# Antibody Fv mutations at the interface with ArsD

The target was the arsenical resistance operon trans-acting repressor ArsD from Escherichia coli.

Target sequence: MKMLTVFDPAMCCSTGVCGSDVDQVLVNFSADVQWLKGRGVQIERYNLAHEPMSFVENEKAKAFLEASGAEGLPLLLLDGETVMAGRYPKRAELARWFGIPLEKVGLASTSCCGGKTSCC

Starting Fv, numbered sequentially along each chain: VH: EVQLVQSGAEVKKPGASVKVSCKASGYTFKSYAMHWVRQAPGQGLEWIGYIIPGDGYTTYRRKFQGRVTMTADTSTSTVYMELSSLRSEDTAVYYCARDRPGRYYYNGFGYWGQGTLVTVSS VL: DVQVTQSPSSLSASVGDRVTITCRSSQSDKLLRRFLKISWYLHKPGKAPQLLIYETSKRASGVPDRFSGSGSGTDFTLTISSLQPEDFATYYCQQDLFNPFTFGQGTKVEIK

Predicted complex (target, then binder):
């Protein structure tokens, strides 16, 4: 199984679902990370404020910060190779990276998900 | 409009514990980290740690790990800092302070409580 | 832990003087020091600290423009362009990006 490594921007806690502004993207990504971990996927997240040495010790993260600055985060590596920078992936993108079928498990039936949460 | 109102001064003996409160108003209590900072007599400011009231997430400076506990009561919009096993060097004014608004950064402490003097003497 | 050290520890000045206080970071890593941000506070006895500058150079709301901050890497400064009677206080720098969010030891600005 492939390993996902996430280099997060400086955040008040390990998920970013905390502090003065809670970004719905971070809420969704945190849920998706738990979904992947429940399937046995290896995922590591490093917070620039709390684990700065992890950024320096990883050659890809170090080079990325040197080139793009902290404003370019997040940086995501799949088996050590860059797959995304500057945004968090959607669940469908994660499923593709890990070879997980986009069947009905973990995604609501199309009859429920016409873009309104009240239908589900 | 943001106000942080702390509990009154405390006098304690060595080995005791103290619990200082900080009641917040004028903003969304759950959404902002509450920091604690102290100043011993003749000394500078010293950061202790913070709590996120919405989920209870805490981070403490290493020197206080094991002696400090921060809690939040969302029904009263109040944060508590408890310091145990008090020593004479814990004599200080203790402040609660809230972050400036920001997405990812800790961005300066824009709002402060009035301070609580804790005196530890035999 | 990143330490910040202020200079001088105290100074005497007159109303109208230009005052400069420095803050130096102990961050040794060349990359990480690029991201350091410094906040500056004013503190008078019996009062809570007051935020003056955040993100190294941005004035907090209501802070007069005689206060300015600058610097990067390891060396940062707070400048008061023309000292006023209300500016006699102790000033603190703080690095507030990397946990723990350490304060400098303070600089006392006294009336000459």
């Amino acid at each position: 199984m492939k390993m996902l490594t996430v280099f997060d921007p400086a955040m008040c806690c390990s998920t970013g679902v905390c502090g003065s502004d809670v970004d719905q993207v971070l809420v969704n990504f945190s849920a998706d990370v738990q979904w992947l971990k429940g399937r046995g996927v290896q995922i590591e997240r490093y917070n620039l404020a709390h684990e700065p040495m992890s950024f320096v010790e990883n050659e890809k993260a170090k080079a990325f910060l040197e080139a793009s600055g902290a404003e370019g985060l997040p940086l995501l590596l799949l088996d050590g190779e860059t797959v995304m920078a500057g945004r968090y992936p959607k669940r469908a993108e994660l499923a593709r990276w890990f070879g997980i079928p986009l069947e009905k498990v973990g995604l609501a039936s199309t009859s429920c998900c016409g873009g309104k949460t009240s239908c589900c | 409009e943001v106000q942080l109102v702390q509990s009154g001064a405390e006098v304690k003996k060595p080995g005791a514990s103290v619990k200082v409160s900080c009641k917040a108003s004028g903003y969304t209590f759950k959404s902002y980290a509450m920091h604690w900072v102290r100043q011993a007599p003749g000394q500078g400011l010293e950061w202790i740690g913070y709590i996120i009231p919405g989920d209870g997430y805490t981070t403490y400076r290493r020197k206080f790990q094991g002696r400090v506990t921060m809690t939040a009561d969302t029904s009263t919009s109040t944060v508590y800092m408890e310091l145990s096993s008090l020593r004479s060097e814990d004599t200080a004014v203790y402040y609660c302070a809230r972050d400036r608004p920001g997405r990812y950064y800790y961005n300066g402490f824009g709002y402060w409580g009035q301070g609580t003097l804790v005196t530890v003497s035999s | 832990d990143v330490q910040v050290t202020q200079s001088p520890s105290s100074l005497s000045a007159s109303v109208g003087d230009r005052v400069t206080i420095t803050c130096r970071s102990s961050q040794s890593d060349k990359l990480l020091r690029r991201f350091l941000k410094i906040s500056w506070y004013l503190h008078k006895p019996g009062k809570a600290p007051q935020l003056l500058i955040y993100e190294t150079s941005k004035r907090a709301s209501g802070v007069p423009d005689r206060f300015s901050g600058s610097g990067s890497g390891t060396d940062f400064t707070l400048t008061i362009s023309s000292l006023q009677p209300e500016d006699f206080a102790t000033y603190y720098c703080q690095q507030d990006l990397f946990n723990p969010f350490t304060f400098g030891q303070g600089t006392k600005v006294e009336i000459k």

All structures and binding changes were computed from modelled interfaces rather than measured.

## Heavy-chain CDR-H3

Heavy-chain P101T with Y104L probably reduced predicted binding relative to the starting Fv, the initial reference. Position 101 still only grazed target S20, while L104 packed against target C12 where tyrosine had met P9. The salt bridge between heavy-chain R103 and target D23 disappeared. Losing it or the aromatic ring may have outweighed new contacts elsewhere.

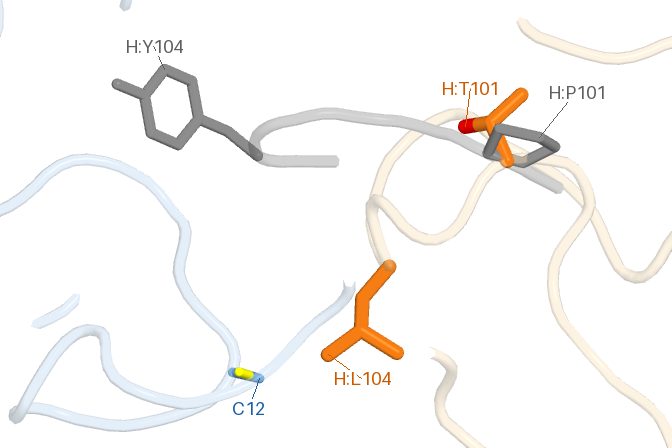
Heavy-chain P101T and Y104L are shown with target C12, the old binder overlaid on the new pose, with old side chains gray, new ones orange and target residues blue. Each close-up shows one of several predicted models, with close polar atoms joined by dashes; only those that persist from model to model count as bonds in the text.

Heavy-chain Y106F left predicted binding essentially unchanged. Removing the hydroxyl eliminated hydrogen bonds to the backbone of target M11 and C12, while the ring stayed against C12. Those bonds were apparently dispensable or offset elsewhere.

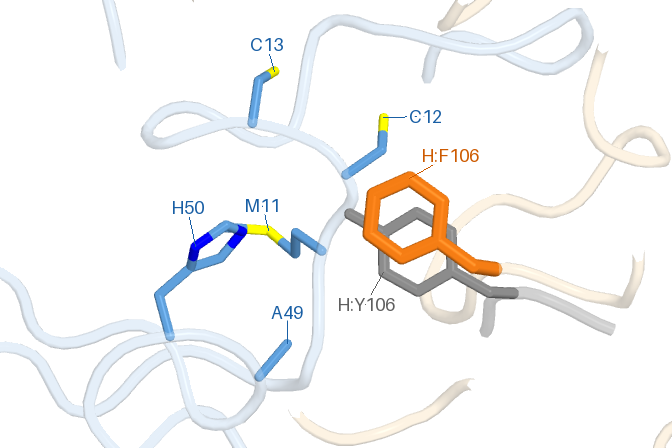
Heavy-chain Y106F is shown with target M11, C12 and H50.

Heavy-chain Y106G, paired with light-chain R34L in CDR-L1, also made little difference to predicted affinity. Neither new residue held a steady contact, although R34 had only brushed target L65 and E66. Even the ring at 106 thus seemed replaceable, perhaps because heavy-chain S31 gained contacts with target V17 and C18.

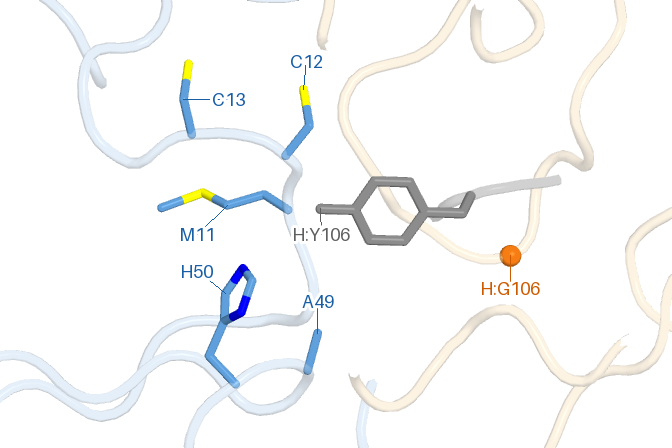
Heavy-chain Y106G is shown with target M11, C12 and H50.

With heavy-chain G102Q, predicted binding stayed about the same. Glancing contact moved from target S20 and D21 to A10 and M11, suggesting that glutamine was accommodated without finding a firm partner.

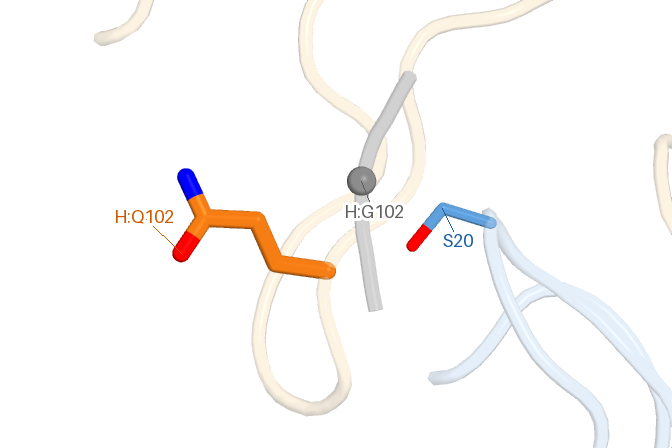
Heavy-chain G102Q is shown with target S20.

## CDR-L3 and CDR-H2 around target H50

Light-chain N99E in CDR-L3 was predicted to impair binding. Glutamate kept the backbone hydrogen bond with target A49 and the packing against H50, and added a hydrogen bond to H50. These contacts did not explain the decline, though partly burying a charge may have been costly.

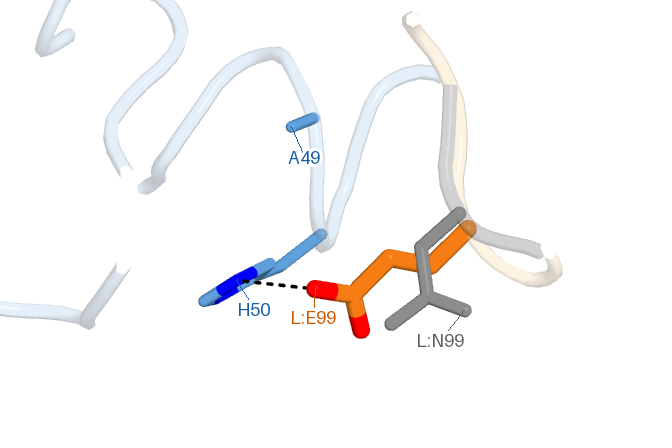
Light-chain N99E is shown with target A49 and H50.

Heavy-chain K30T in CDR-H1 and Y57E in CDR-H2 together improved predicted binding, and this mutant became the reference. Position 30 had no steady contact before or after, and E57 gave up the tyrosine's packing against target H50. Heavy-chain Y105 gained a backbone hydrogen bond with target A10. The benefit may have been indirect and could not be assigned to either mutation.

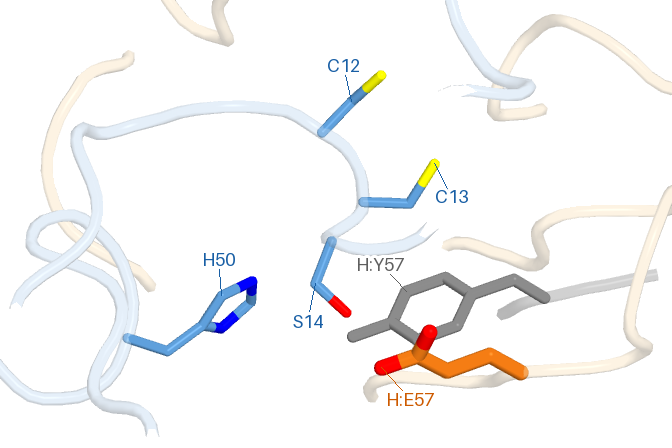
Heavy-chain Y57E is shown with target C12, C13, S14 and H50.

## CDR-H3 and CDR-L1

When heavy-chain R103L was combined with light-chain L32V, predicted affinity fell sharply. In the reference, R103 lay against target D23, and L32 against the helical target residues P52 and V56. The mutant could not be placed reliably, so its contacts were unknown. Removing a positive charge near aspartate and shortening a hydrophobic side chain were both plausible causes.

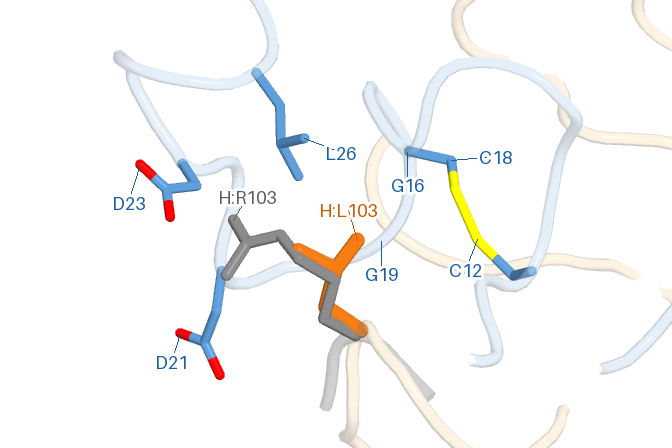
Heavy-chain R103L is shown with target C18, D21, D23 and L26.

Heavy-chain G102L with light-chain D29V lowered predicted affinity. Valine preserved the contact with target V56. Where glycine had skimmed target G19 and S20, leucine packed against C12 and formed a backbone hydrogen bond with it. The pose shifted, however, and heavy-chain Y32 lost its packing against target G19 and S20, so the rearrangement may have cost more than it supplied.

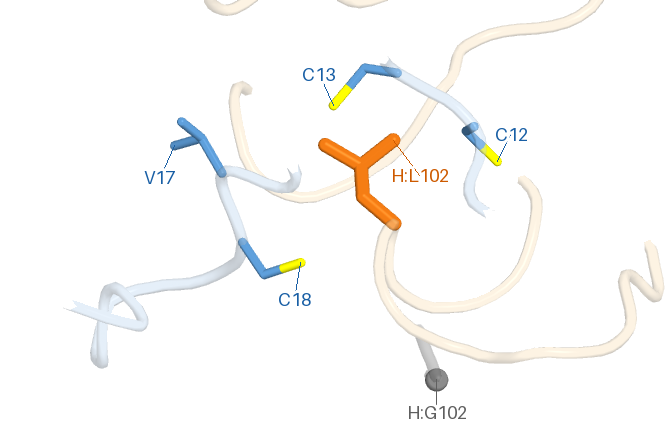
Heavy-chain G102L is shown with target C12, C13, V17 and C18, the old binder overlaid on the new pose.

Light-chain F35L was predicted to improve binding and was carried into the reference. Phenylalanine had rested against target L65, G69 and A70, whereas leucine met target L48. The smaller, branched side chain may have fitted this hydrophobic region better than a rigid ring.

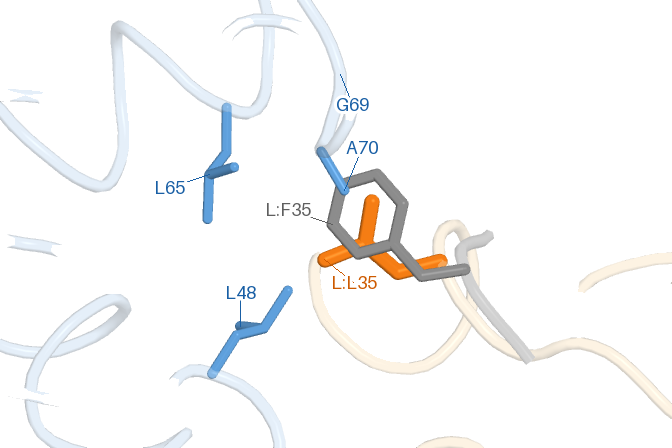
Light-chain F35L is shown with target L48, L65, G69 and A70.

Heavy-chain R103I with light-chain R34Q produced no clear change in predicted binding. R103 only grazed target M11 and D23 in this reference. In a shifted pose, isoleucine packed against target P9 and V22 and made a backbone hydrogen bond with M11. Q34 lost the arginine's packing against target E66 and its hydrogen bond to that residue's backbone. Gains and losses may have cancelled.

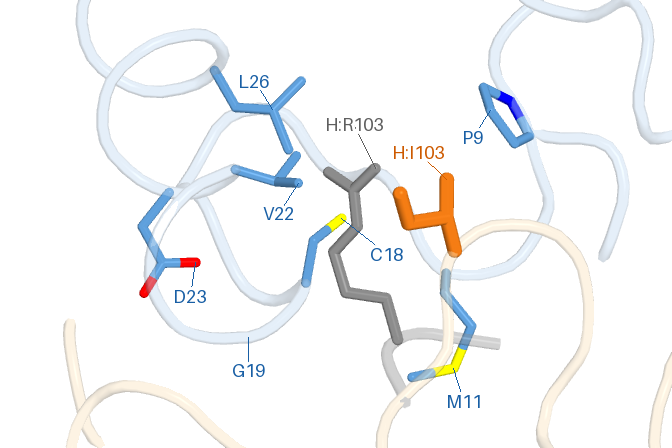
Heavy-chain R103I is shown with target P9, M11, V22 and D23.

## The heavy-chain loops and CDR-L3

After heavy-chain T28Q in CDR-H1, predicted affinity was about the same. Neither side chain engaged the target steadily, consistent with a peripheral position, and new hydrogen bonds elsewhere brought no evident benefit.

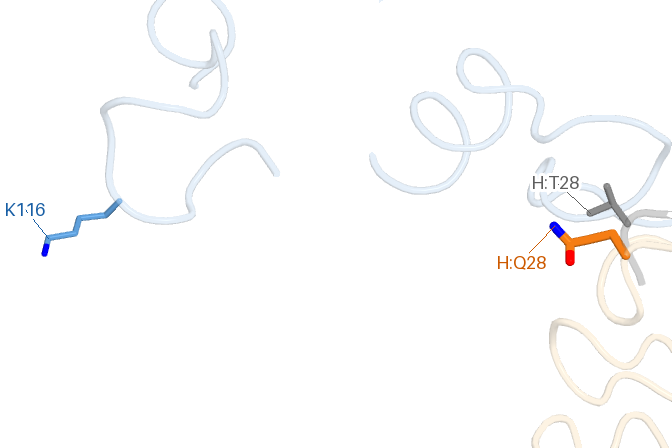
Heavy-chain T28Q is shown with target K116.

With heavy-chain I52V in CDR-H2 and light-chain N99V in CDR-L3, predicted affinity rose, and both mutations entered the reference. I52 had packed against target C12 and C13, while the shorter valine scarcely reached C12 and C18. V99 lost the hydrogen bond that asparagine made to target H50 in the preceding reference, but kept the backbone bond with A49 and packed against both residues. Nonpolar packing at 99 may have helped, although neither mutation was tested alone.

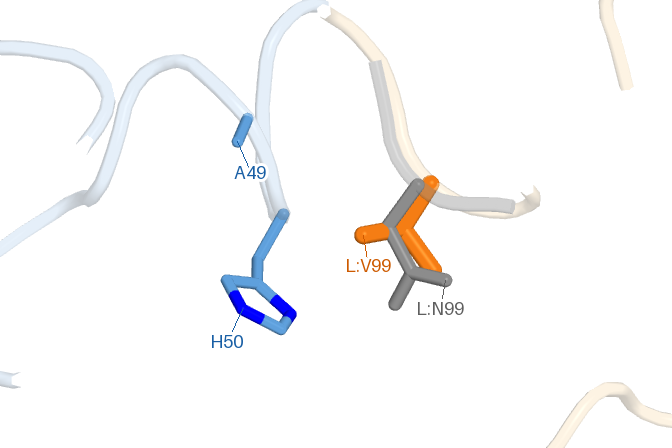
Light-chain N99V is shown with target A49 and H50.

Heavy-chain D55N in CDR-H2 had no appreciable effect on predicted binding. Aspartate had lightly touched target C13 and T15, while the neutral asparagine contacted K116 and C119 near the target's C-terminus. Heavy-chain S31 lost its backbone hydrogen bond with target G19, possibly offsetting these additions.

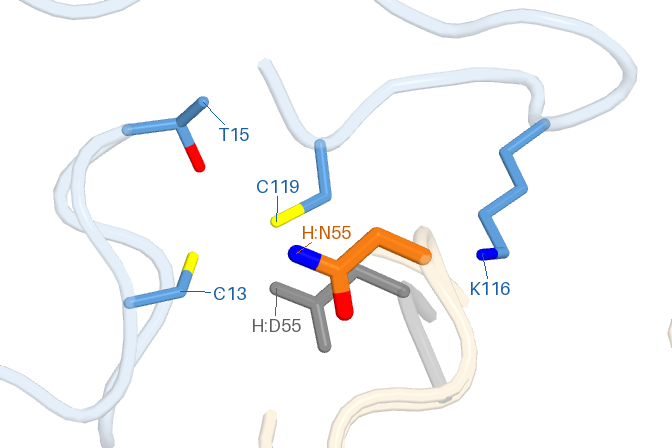
Heavy-chain D55N is shown with target C13, T15, K116 and C119.

Heavy-chain R103S in CDR-H3 with light-chain F98W in CDR-L3 greatly reduced predicted binding. Serine lost the salt bridge to target D23 and the packing against V22 that arginine made in this reference. The bulkier tryptophan met target A49 instead of L48 and P52. Light-chain L35 and V99 also lost their packing against target L48 and H50, respectively. The disruption spanned both chains and could not be traced to one mutation.

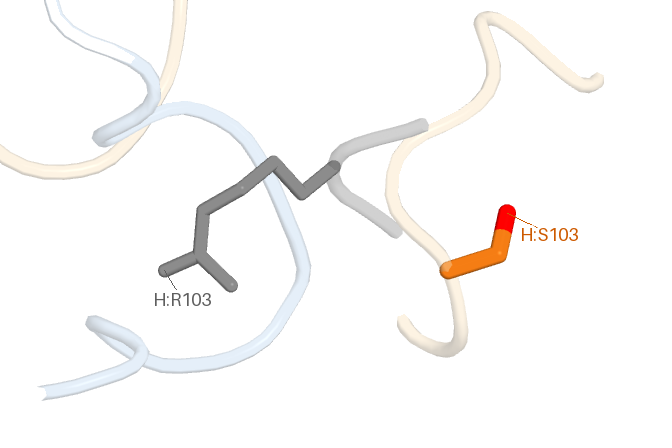
Heavy-chain R103S is shown with the old binder overlaid on the new pose.

## The whole interface

The best design carried heavy-chain K30T, I52V and Y57E with light-chain F35L and N99V. Its predicted binding was far better than that of the starting Fv, and its interface was modelled with moderate confidence.

Final Fv: VH: EVQLVQSGAEVKKPGASVKVSCKASGYTFTSYAMHWVRQAPGQGLEWIGYIVPGDGETTYRRKFQGRVTMTADTSTSTVYMELSSLRSEDTAVYYCARDRPGRYYYNGFGYWGQGTLVTVSS VL: DVQVTQSPSSLSASVGDRVTITCRSSQSDKLLRRLLKISWYLHKPGKAPQLLIYETSKRASGVPDRFSGSGSGTDFTLTISSLQPEDFATYYCQQDLFVPFTFGQGTKVEIK

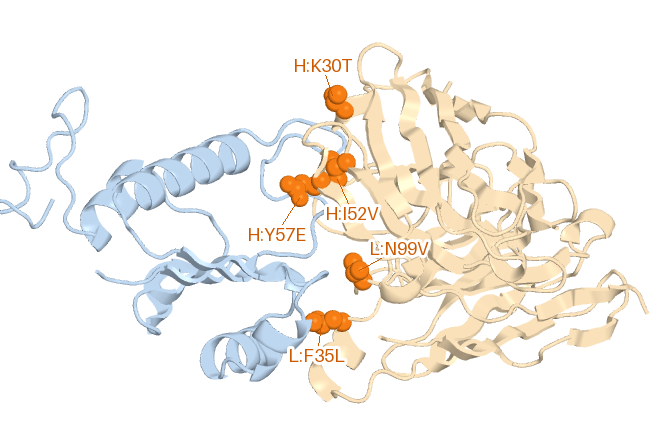
The final complex is shown with the target pale blue, the binder pale orange and side chains that differ from the start as orange spheres.

On the light chain, the predictions favored hydrophobic side chains of suitable size: L31 against target K62, L65 and E66, L32 against target P52 and V56, and L35 and F98 around target L48. Leucine at 35 was the only improvement isolated by a single mutation. Light-chain position 99 appeared to suit a small, uncharged residue that retained the backbone bond with target A49.

On the heavy chain, the favored design held target G19 and S20 through the S31 backbone and the Y32 ring. Aromatic Y104 lay against target P9, M11 and L26, and R103 paired with target D23, although isoleucine was tolerated at 103 in one double mutant. Heavy-chain positions 28, 55 and 106 accepted the replacements tried.

The predictions disfavored glutamate at light-chain 99 and, less certainly, heavy-chain P101T with Y104L. Heavy-chain G102L with light-chain D29V was also unfavorable. The largest predicted losses came from replacing heavy-chain R103 while also resizing light-chain L32 or F98.